Reading a Minibinder Interface on Bacterial Gluconolactonase

How can a small protein grip a surface made mostly of loops, where aromatic rings lie among acidic and basic side chains? This site on a bacterial gluconolactonase poses that problem for an 80-residue minibinder. All structures here are modeled, so every effect on binding is a prediction rather than a measurement.

Target: MPQRRDLLKAGLGLAAAATTLTSAAYTPARYPHTDMITHDPSFAGFIGNTPIRRLFTNPDMYWAEGPAWSGWGNYLVWSDIPNNLQYRYLAEDNHVSVFRRPSNMSNGNTFDTEGRQISFEHLTRRVTRYEPNGEVTVLADSYDGKSLNAPNDGVIHPETGDLWFSDPGYGALGRYEGTEADTGSVAPYQKEAIYRIDMQRGRMHKVTDEIFKPNGVCFSPDYKKLYAADTGFSHYPNATPEIRVWDIDGDKLKNGRTFASMVMEVDGVQRTGGADGIRCDEKGYIWASAGWAGAGYDGVHIFNPDGDRVAQILLPEICANVAFGGPQRNRLFMCASQSLYAVYTHTRGAHFC

Starting binder: MKSKKLVLNIIRLGEDEFLVRIYDEDGKVLKEVQVKGEELEEKLEEVLEEILKEYKPVKITVRPQIGKAPPLVKIEFKKK

Modelled complex:
Amino acid sequence: MPQRRDLLKAGLGLAAAATTLTSAAYTPARYPHTDMITHDPSFAGFIGNTPIRRLFTNPDMYWAEGPAWSGWGNYLVWSDIPNNLQYRYLAEDNHVSVFRRPSNMSNGNTFDTEGRQISFEHLTRRVTRYEPNGEVTVLADSYDGKSLNAPNDGVIHPETGDLWFSDPGYGALGRYEGTEADTGSVAPYQKEAIYRIDMQRGRMHKVTDEIFKPNGVCFSPDYKKLYAADTGFSHYPNATPEIRVWDIDGDKLKNGRTFASMVMEVDGVQRTGGADGIRCDEKGYIWASAGWAGAGYDGVHIFNPDGDRVAQILLPEICANVAFGGPQRNRLFMCASQSLYAVYTHTRGAHFC
Amino acid sequence: MKSKKLVLNIIRLGEDEFLVRIYDEDGKVLKEVQVKGEELEEKLEEVLEEILKEYKPVKITVRPQIGKAPPLVKIEFKKK
């Protein structure tokens, strides 16, 4: 059997060969990948000929959601909400395993500044943190004396350690996203809102309810803006699919406004699908999951900081959420119904998770 | 086909668009096509005719749309 020394020599030889290959006067042709569309040529976030990879697909995975990258462990975790479990993709060997069962029908996941996983649980209507010793800490289960609706997604502010999260209530829709219901929605226990947990004091604050149903949330790179996908079109007749933005003023939000519409034309026909999970890259672009409108729409829509749609990634199934990951945070992971997709990007996620 | 089992998925992507996908026993995708609703019946007849030559259906699962998850039909097959 080869000794560790022999493996090290082979690895060093590979590194030398790669360096030699990059020194030649060789400029490979880059051509548009047919499923990676650049609408505005100023967008430079795609590598061009890098393939979209289907890292995992399973006919028994019903609704892949809530991807989060752990830089502490170099893995991606995500939820399969209806199957009450979480998966892990380990980047070192591309292995996918069941990571946590039961998950309390978790949707979103994130990590705190110490690398502890936080999950947004539909079944229990809670936000929880998994401690290193295996215990579970309940971070939130109520506001103003009333149960949360069903927490969905959230992000940590790295300077304060505070958790900002959305509470739209989809977990009340029955066996596919949470608690068993006969045929339809249960009215929210309280108005859908975005909350902030002051992690040092353990206190919750409502930061806004000027949104029909908040879903994916992310900060701008400088933490001066908060973005949220509004999925209220699912239940409110006056809601349109859009991404909203607020200015952050200390611990409060101000100047809420439409950032971008999720309505677009595909081959001259208007598509009204919607965004779900969203992330921001280091250049301030918003990468939004997109679905419910079929071919030419479903996948990821990419908006510049001014809210113009500048690019798309097309997927064959509805994309529910995205996360930047990999050791360099330059790989976009896309949770899309029964599959996990990924593509390397010419940019990086703005935040540690 | 060499697989002992197949899974046929039909997934509704939108008002008039569907995904038809076939998995083998190891989870490898053998066929995958997006079709419009007007073409769905013809596509399913074509796919089922091919599968049923060597396989028999053993289970049908129907999952309706609730919330954001798309409605789907899953048909499991075993080799004859």

Each variant is built on the current lead, initially the starting binder, and compared with it. Substitutions always belong to the binder.

Binder strand residue Leu19 grazes target Pro316 and Glu317, while binder Arg63 rests on target Tyr62. Is the effect of L19F with R63K on affinity positive, negative, or null?

Result: Negative, in the prediction. Phe19 packs on Pro316 and Lys63 keeps Tyr62, but binder Arg21 loses its hydrogen bond to target Gln338, which may outweigh the added packing.

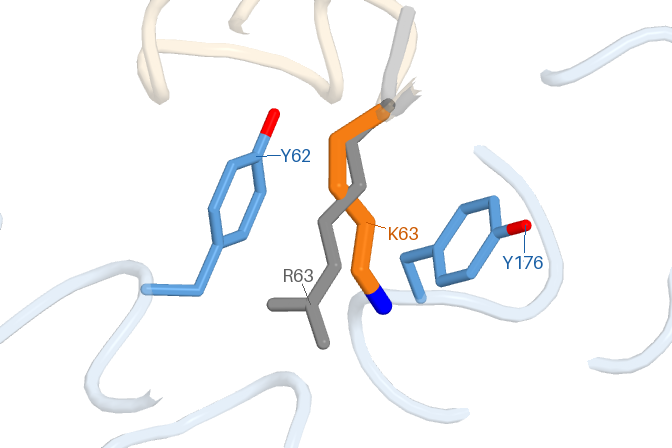
R63K beside target Tyr62 and Tyr176, with the old side chain gray, the new one orange and target residues blue. The close-ups each come from a single predicted structure, whose polar contacts are dashed; the text counts only contacts that most of the models share.

Binder Tyr23, on a strand, hydrogen-bonds to target Thr57 and packs along Thr57, Asn58 and Pro59. Binder loop residue Ala69 sits on target Tyr62 and Trp63. With Y23H and A69V, would the binder hold on more firmly?

Result: No, far less firmly in the model. The pose shifts, His23 retains only Pro59, and Val69 trades Tyr62 for target Glu177. Histidine may be too short to replace tyrosine, though either substitution could be responsible.

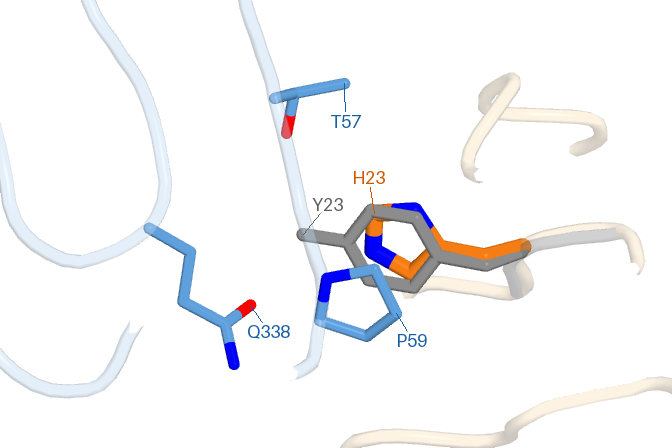
Y23H near target Thr57, Pro59 and Gln338.

In the binder loop, Ile66 lies on target Tyr176, and Ala69 on target Tyr62 and Trp63. Does I66V with A69I disrupt association?

Result: Yes, predicted association is disrupted. Val66 adds target Leu173, and Ile69 adds target Pro82 and Glu177, but the pose moves and binder Lys68 loses its packing on target Trp63 and Asp276. Bulk at 69 may displace its neighbor.

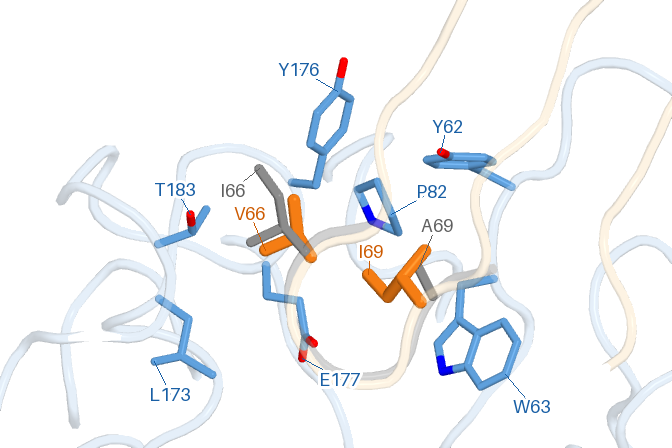
I66V and A69I among target Tyr62, Trp63, Leu173 and Tyr176.

On the binder's strands, Arg12 brushes target Ile318, while Glu17 forms a salt bridge with target Arg271, packs on Gly294 and hydrogen-bonds to the Ala295 backbone. Would the R12K, E17F variant be preferred over the current lead?

Result: Yes, it is predicted to bind better and becomes the current lead. Lys12 remains peripheral, and Phe17 packs on Arg271, Gly294 and Ala295. The shifted pose also separates binder Lys36 from Arg271, perhaps easing repulsion. Neither substitution earns the credit alone.

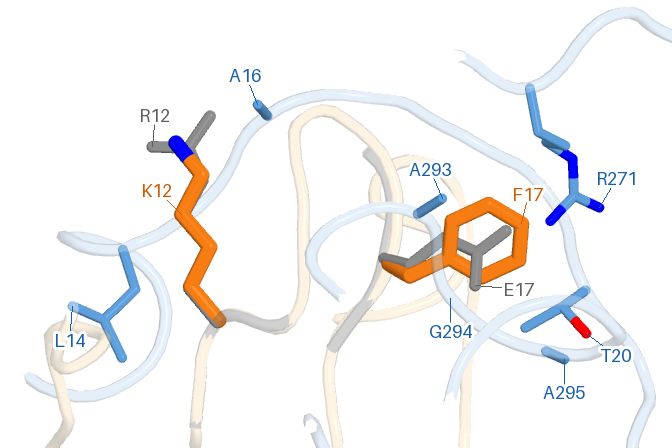
E17F and R12K with target Arg271, Gly294 and Ala295.

Binder strand residue Lys56 touches target Met1, and binder loop residue Pro64 starts out with a backbone hydrogen bond to target Tyr62. What is the effect of K56P with P64I on affinity?

Result: Strongly negative by prediction, with no reliable binding arrangement found. Proline may disturb the strand, or removing it may loosen the loop.

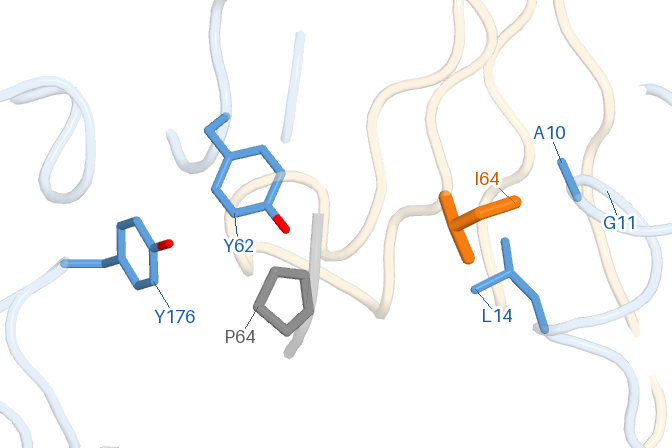
P64I near target Tyr62 and Tyr176.

Binder Lys36, on a strand, and Glu38, on the helix, make no lasting target contact. Would K36V with E38R give a firmer hold?

Result: No, the computed hold is much weaker. Neither new residue engages the target, yet binder Phe17 loses target Ala295 and binder Glu32 loses target Pro316. The cause appears indirect and remains unclear.

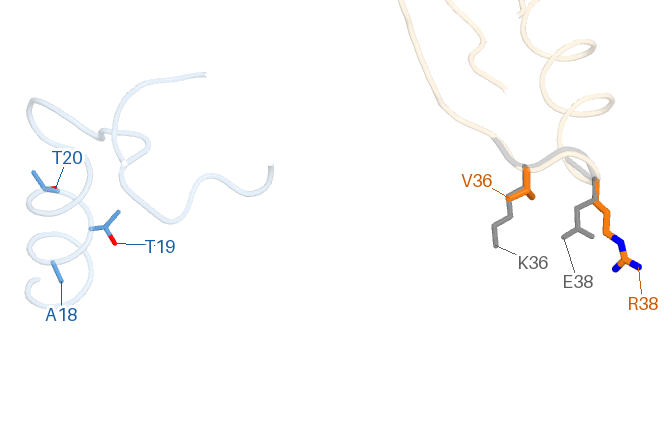
K36V and E38R with target Ala18, Thr19 and Thr20.

Binder Phe17 covers target Arg271, Gly294 and Ala295, while binder helix residue Glu49 skims target Arg4. Does F17A with E49K disrupt association?

Result: No, modeled association is essentially unaffected, and the current lead stays. Ala17 only grazes Gly294 and Lys49 has no steady contact. The ring seems dispensable, although new packing of binder Pro64 on target Tyr176 and binder Lys68 on target Thr231 may compensate.

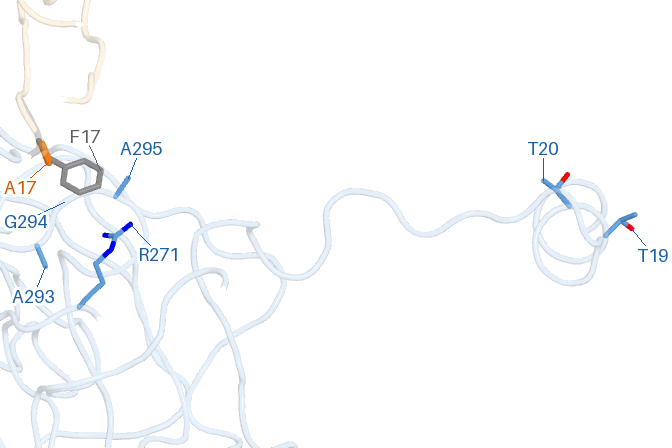
F17A beside target Arg271, Gly294 and Ala295.

Binder strand residue Gln34 packs on target Ala295 and Pro316 and hydrogen-bonds to their backbone. Binder helix residue Leu44 touches target Gly11 and Leu12. Would Q34R with L44I be preferred?

Result: No, the current lead is predicted to bind far better. Ile44 moves to target Leu8 and Gly11, and Arg34 keeps only its packing on Ala295. Glutamine's amide probably suits this exposed backbone better than a long, charged side chain.

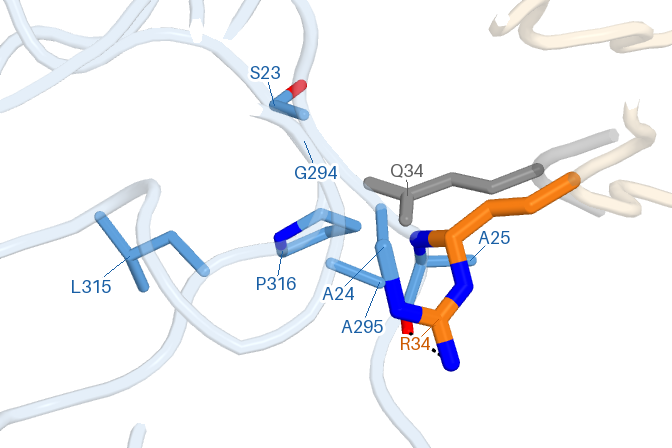
Q34R near target Ala295 and Pro316.

Binder loop residue Asp16 has no steady partner, while its neighbor Phe17 lies on target Arg271, Gly294 and Ala295. Is the effect of D16L with F17V positive, negative, or null?

Result: Sharply negative in the model, which cannot place the binder with confidence. Since alanine is tolerated at 17, losing the ring seems insufficient explanation. Valine's branching or the loss of aspartate from the loop may matter.

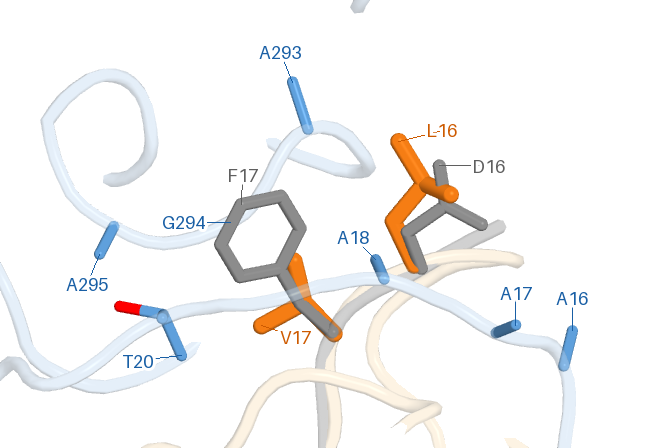
F17V and D16L near target Ala293, Gly294 and Ala295.

Binder strand residue Arg21 pairs with target Glu317 and hydrogen-bonds to Gln338, despite nearby target Arg54. Binder Glu32, on the next strand, pairs with that Arg54 and packs on target Pro316. With R21Y and E32D, would the binder hold more firmly?

Result: No, far less firmly by prediction, and its placement is uncertain. Tyrosine lacks the charge and aspartate has less reach, so both salt bridges may suffer.

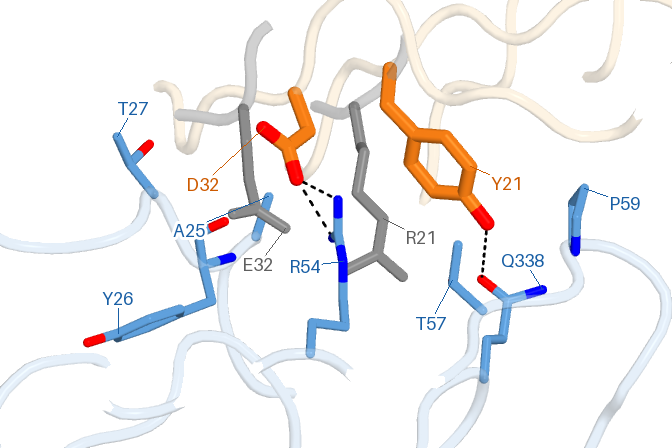
E32D and R21Y near target Arg54, Thr57 and Gln338.

Binder helix residue Glu45 contacts target Arg4 and Leu8. Binder loop residue Lys68 lies among target Trp63, Tyr170 and Trp292, forming a salt bridge with Asp276. Does E45N with K68M disrupt association?

Result: No, predicted association is promoted, and this variant becomes the current lead. In a shifted pose, Asn45 disengages, while Met68 keeps the aromatic contacts and a backbone hydrogen bond to Trp292 and adds target Thr231. Methionine plausibly fills this pocket without the cost of burying a charge, though its contribution is not isolated.

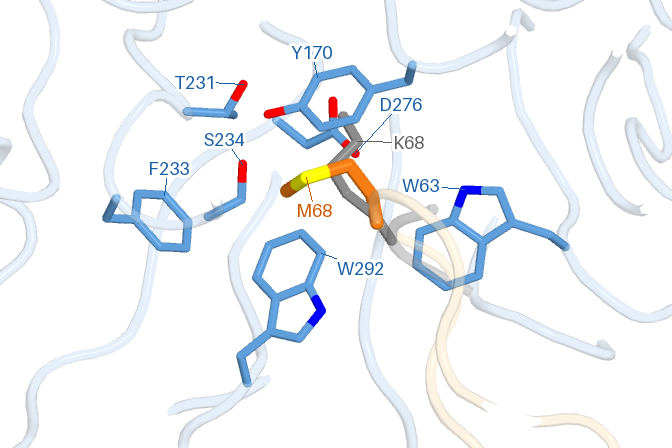
K68M among target Trp63, Tyr170, Thr231, Asp276 and Trp292.

Neither binder strand residue Lys31 nor helix residue Leu48 steadily touches the target. Would K31E with L48F be preferred?

Result: No, neither design is predicted to bind better, so the current lead stays. The pose moves, but Glu31 remains unengaged and Phe48 merely brushes target Arg4, probably too little to matter.

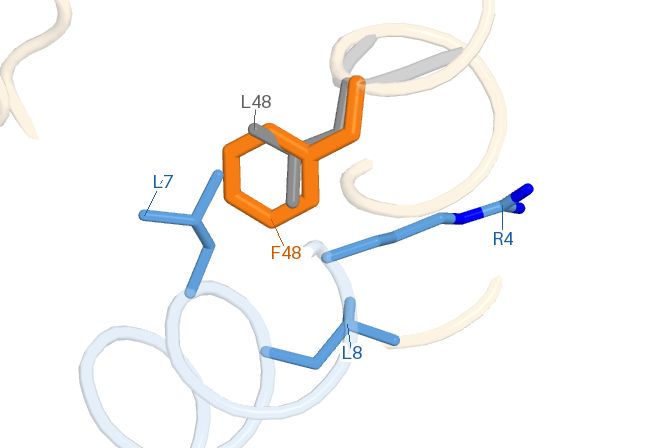
L48F near target Arg4, Leu7 and Leu8.

Binder Leu48 has no stable contact, and binder loop residue Gly67 lightly touches target Tyr170, Leu173 and Glu177. What is the effect of L48F with G67N on affinity?

Result: Strongly negative, as computed. Phe48 packs on target Leu7 and Leu8, Asn67 disengages, and binder Leu13 loses its backbone bond to target Ala293 as the pose shifts. Because L48F is tolerated alongside K31E, suspicion falls on G67N. The loop may need glycine's flexibility.

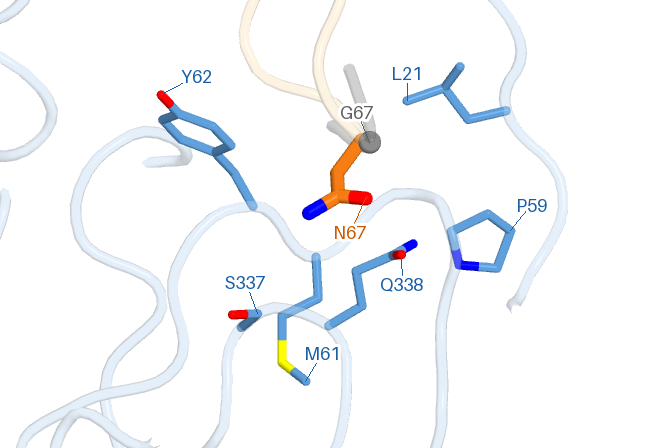
G67N with target Pro59, Tyr62 and Gln338.

Binder Pro64 now rests on target Tyr176, and binder strand residue Leu72 on target Tyr62. Would P64D with L72W tighten the hold?

Result: No, the modeled hold is much looser. Both new residues contact Tyr62, but the binder shifts, and its Val7 loses target Pro59 and its Arg21 loses target Gln338. A less constrained loop or an oversized ring could explain this.

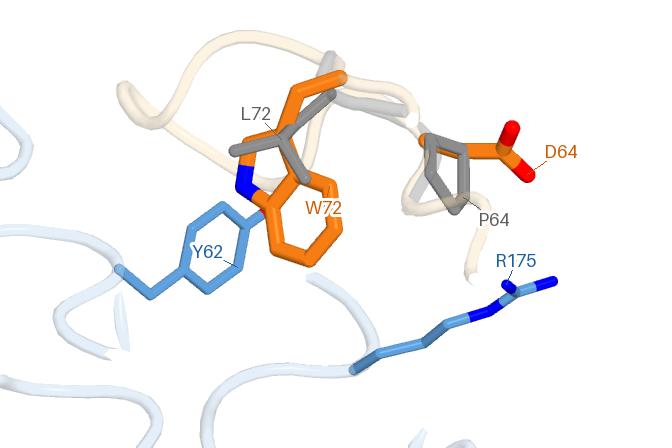
L72W and P64D near target Tyr62 and Arg175.

Binder strand residue Asn9 hydrogen-bonds to target Gln338, while binder Leu72 packs on target Tyr62. Does N9D with L72R disrupt association?

Result: Yes, severely in the prediction. Asp9 barely reaches Gln338, and Arg72 leaves Tyr62 for Gln338 and the target Pro59 backbone. Binder Tyr23 also loses its bond to target Thr57, suggesting that the charged replacements unseat the sheet.

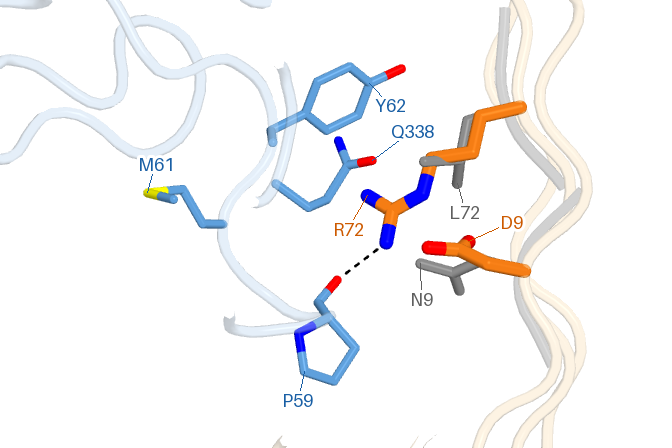
L72R and N9D near target Pro59, Tyr62 and Gln338.

Binder Arg21 links target Glu317 and Gln338, and binder Ala69 sits against target Trp63. Would R21K with A69L be preferred?

Result: No, the current lead is expected to bind far better, and the variant has no dependable pose. Lysine may not reach both partners as arginine does, and leucine may crowd the loop.

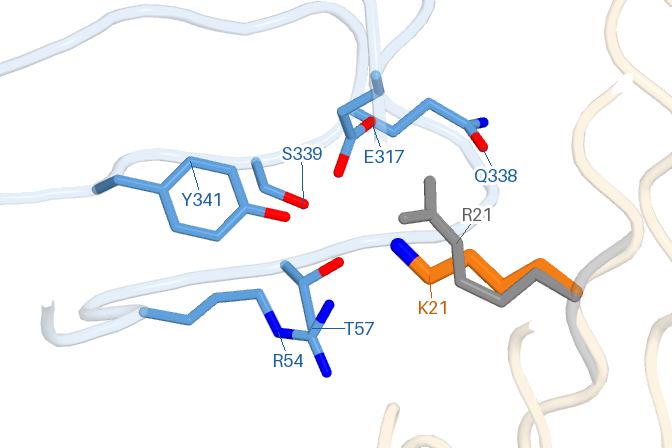
R21K among target Arg54, Glu317 and Gln338.

Binder Phe17 packs on target Arg271, Gly294 and Ala295, and binder Tyr23 spans target Thr57 to Pro59. Is the effect of F17T with Y23T positive, negative, or null?

Result: Heavily negative by prediction, with no trustworthy complex emerging. Threonine probably cannot match tyrosine's reach at 23, though branching at 17 may also contribute.

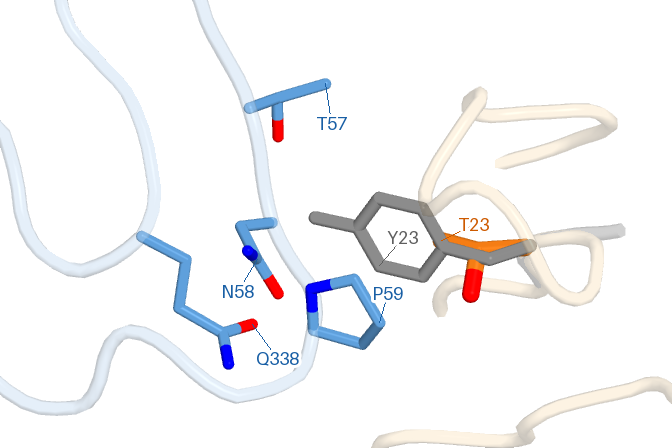
Y23T near target Thr57, Asn58 and Pro59.

The best design carries R12K, E17F, E45N and K68M. It has a confidently modeled interface and is predicted to bind far better than the starting binder.

Final binder: MKSKKLVLNIIKLGEDFFLVRIYDEDGKVLKEVQVKGEELEEKLNEVLEEILKEYKPVKITVRPQIGMAPPLVKIEFKKK

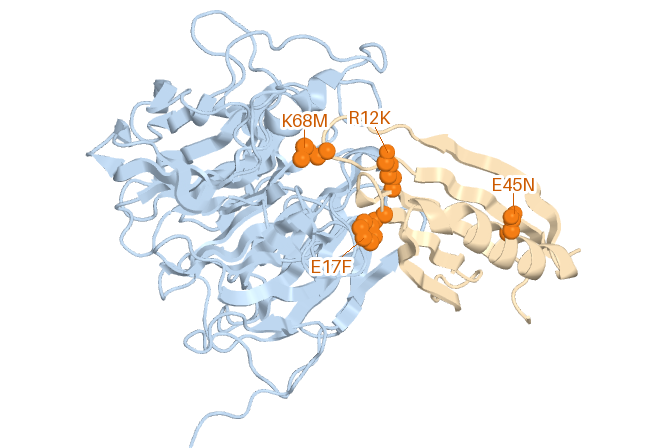
The final complex, with the target pale blue, the binder pale orange and side chains that differ from the start as orange spheres.

So what does this target want? The predictions favor a binder loop that places flexible, nonpolar Met68 among target Trp63, Tyr170 and Trp292, supported by binder Pro64, Gly67 and a small Ala69. On the binder's sheet, they favor Arg21 opposite target Glu317, Glu32 opposite target Arg54, and aromatic Tyr23 along target Thr57 to Pro59. Neutral amides suit binder positions 9 and 34, facing target Gln338 and the Ala295 and Pro316 backbone respectively, and binder Leu72 suits target Tyr62. Binder position 17 accepts phenylalanine or alanine.

The predictions disfavor bulk at binder 67 or 69, shorter side chains at 21, 23 or 32, charge at 9, 34 or 72, and possibly valine or threonine at 17. Because the substitutions come in pairs, each of these preferences remains an inference.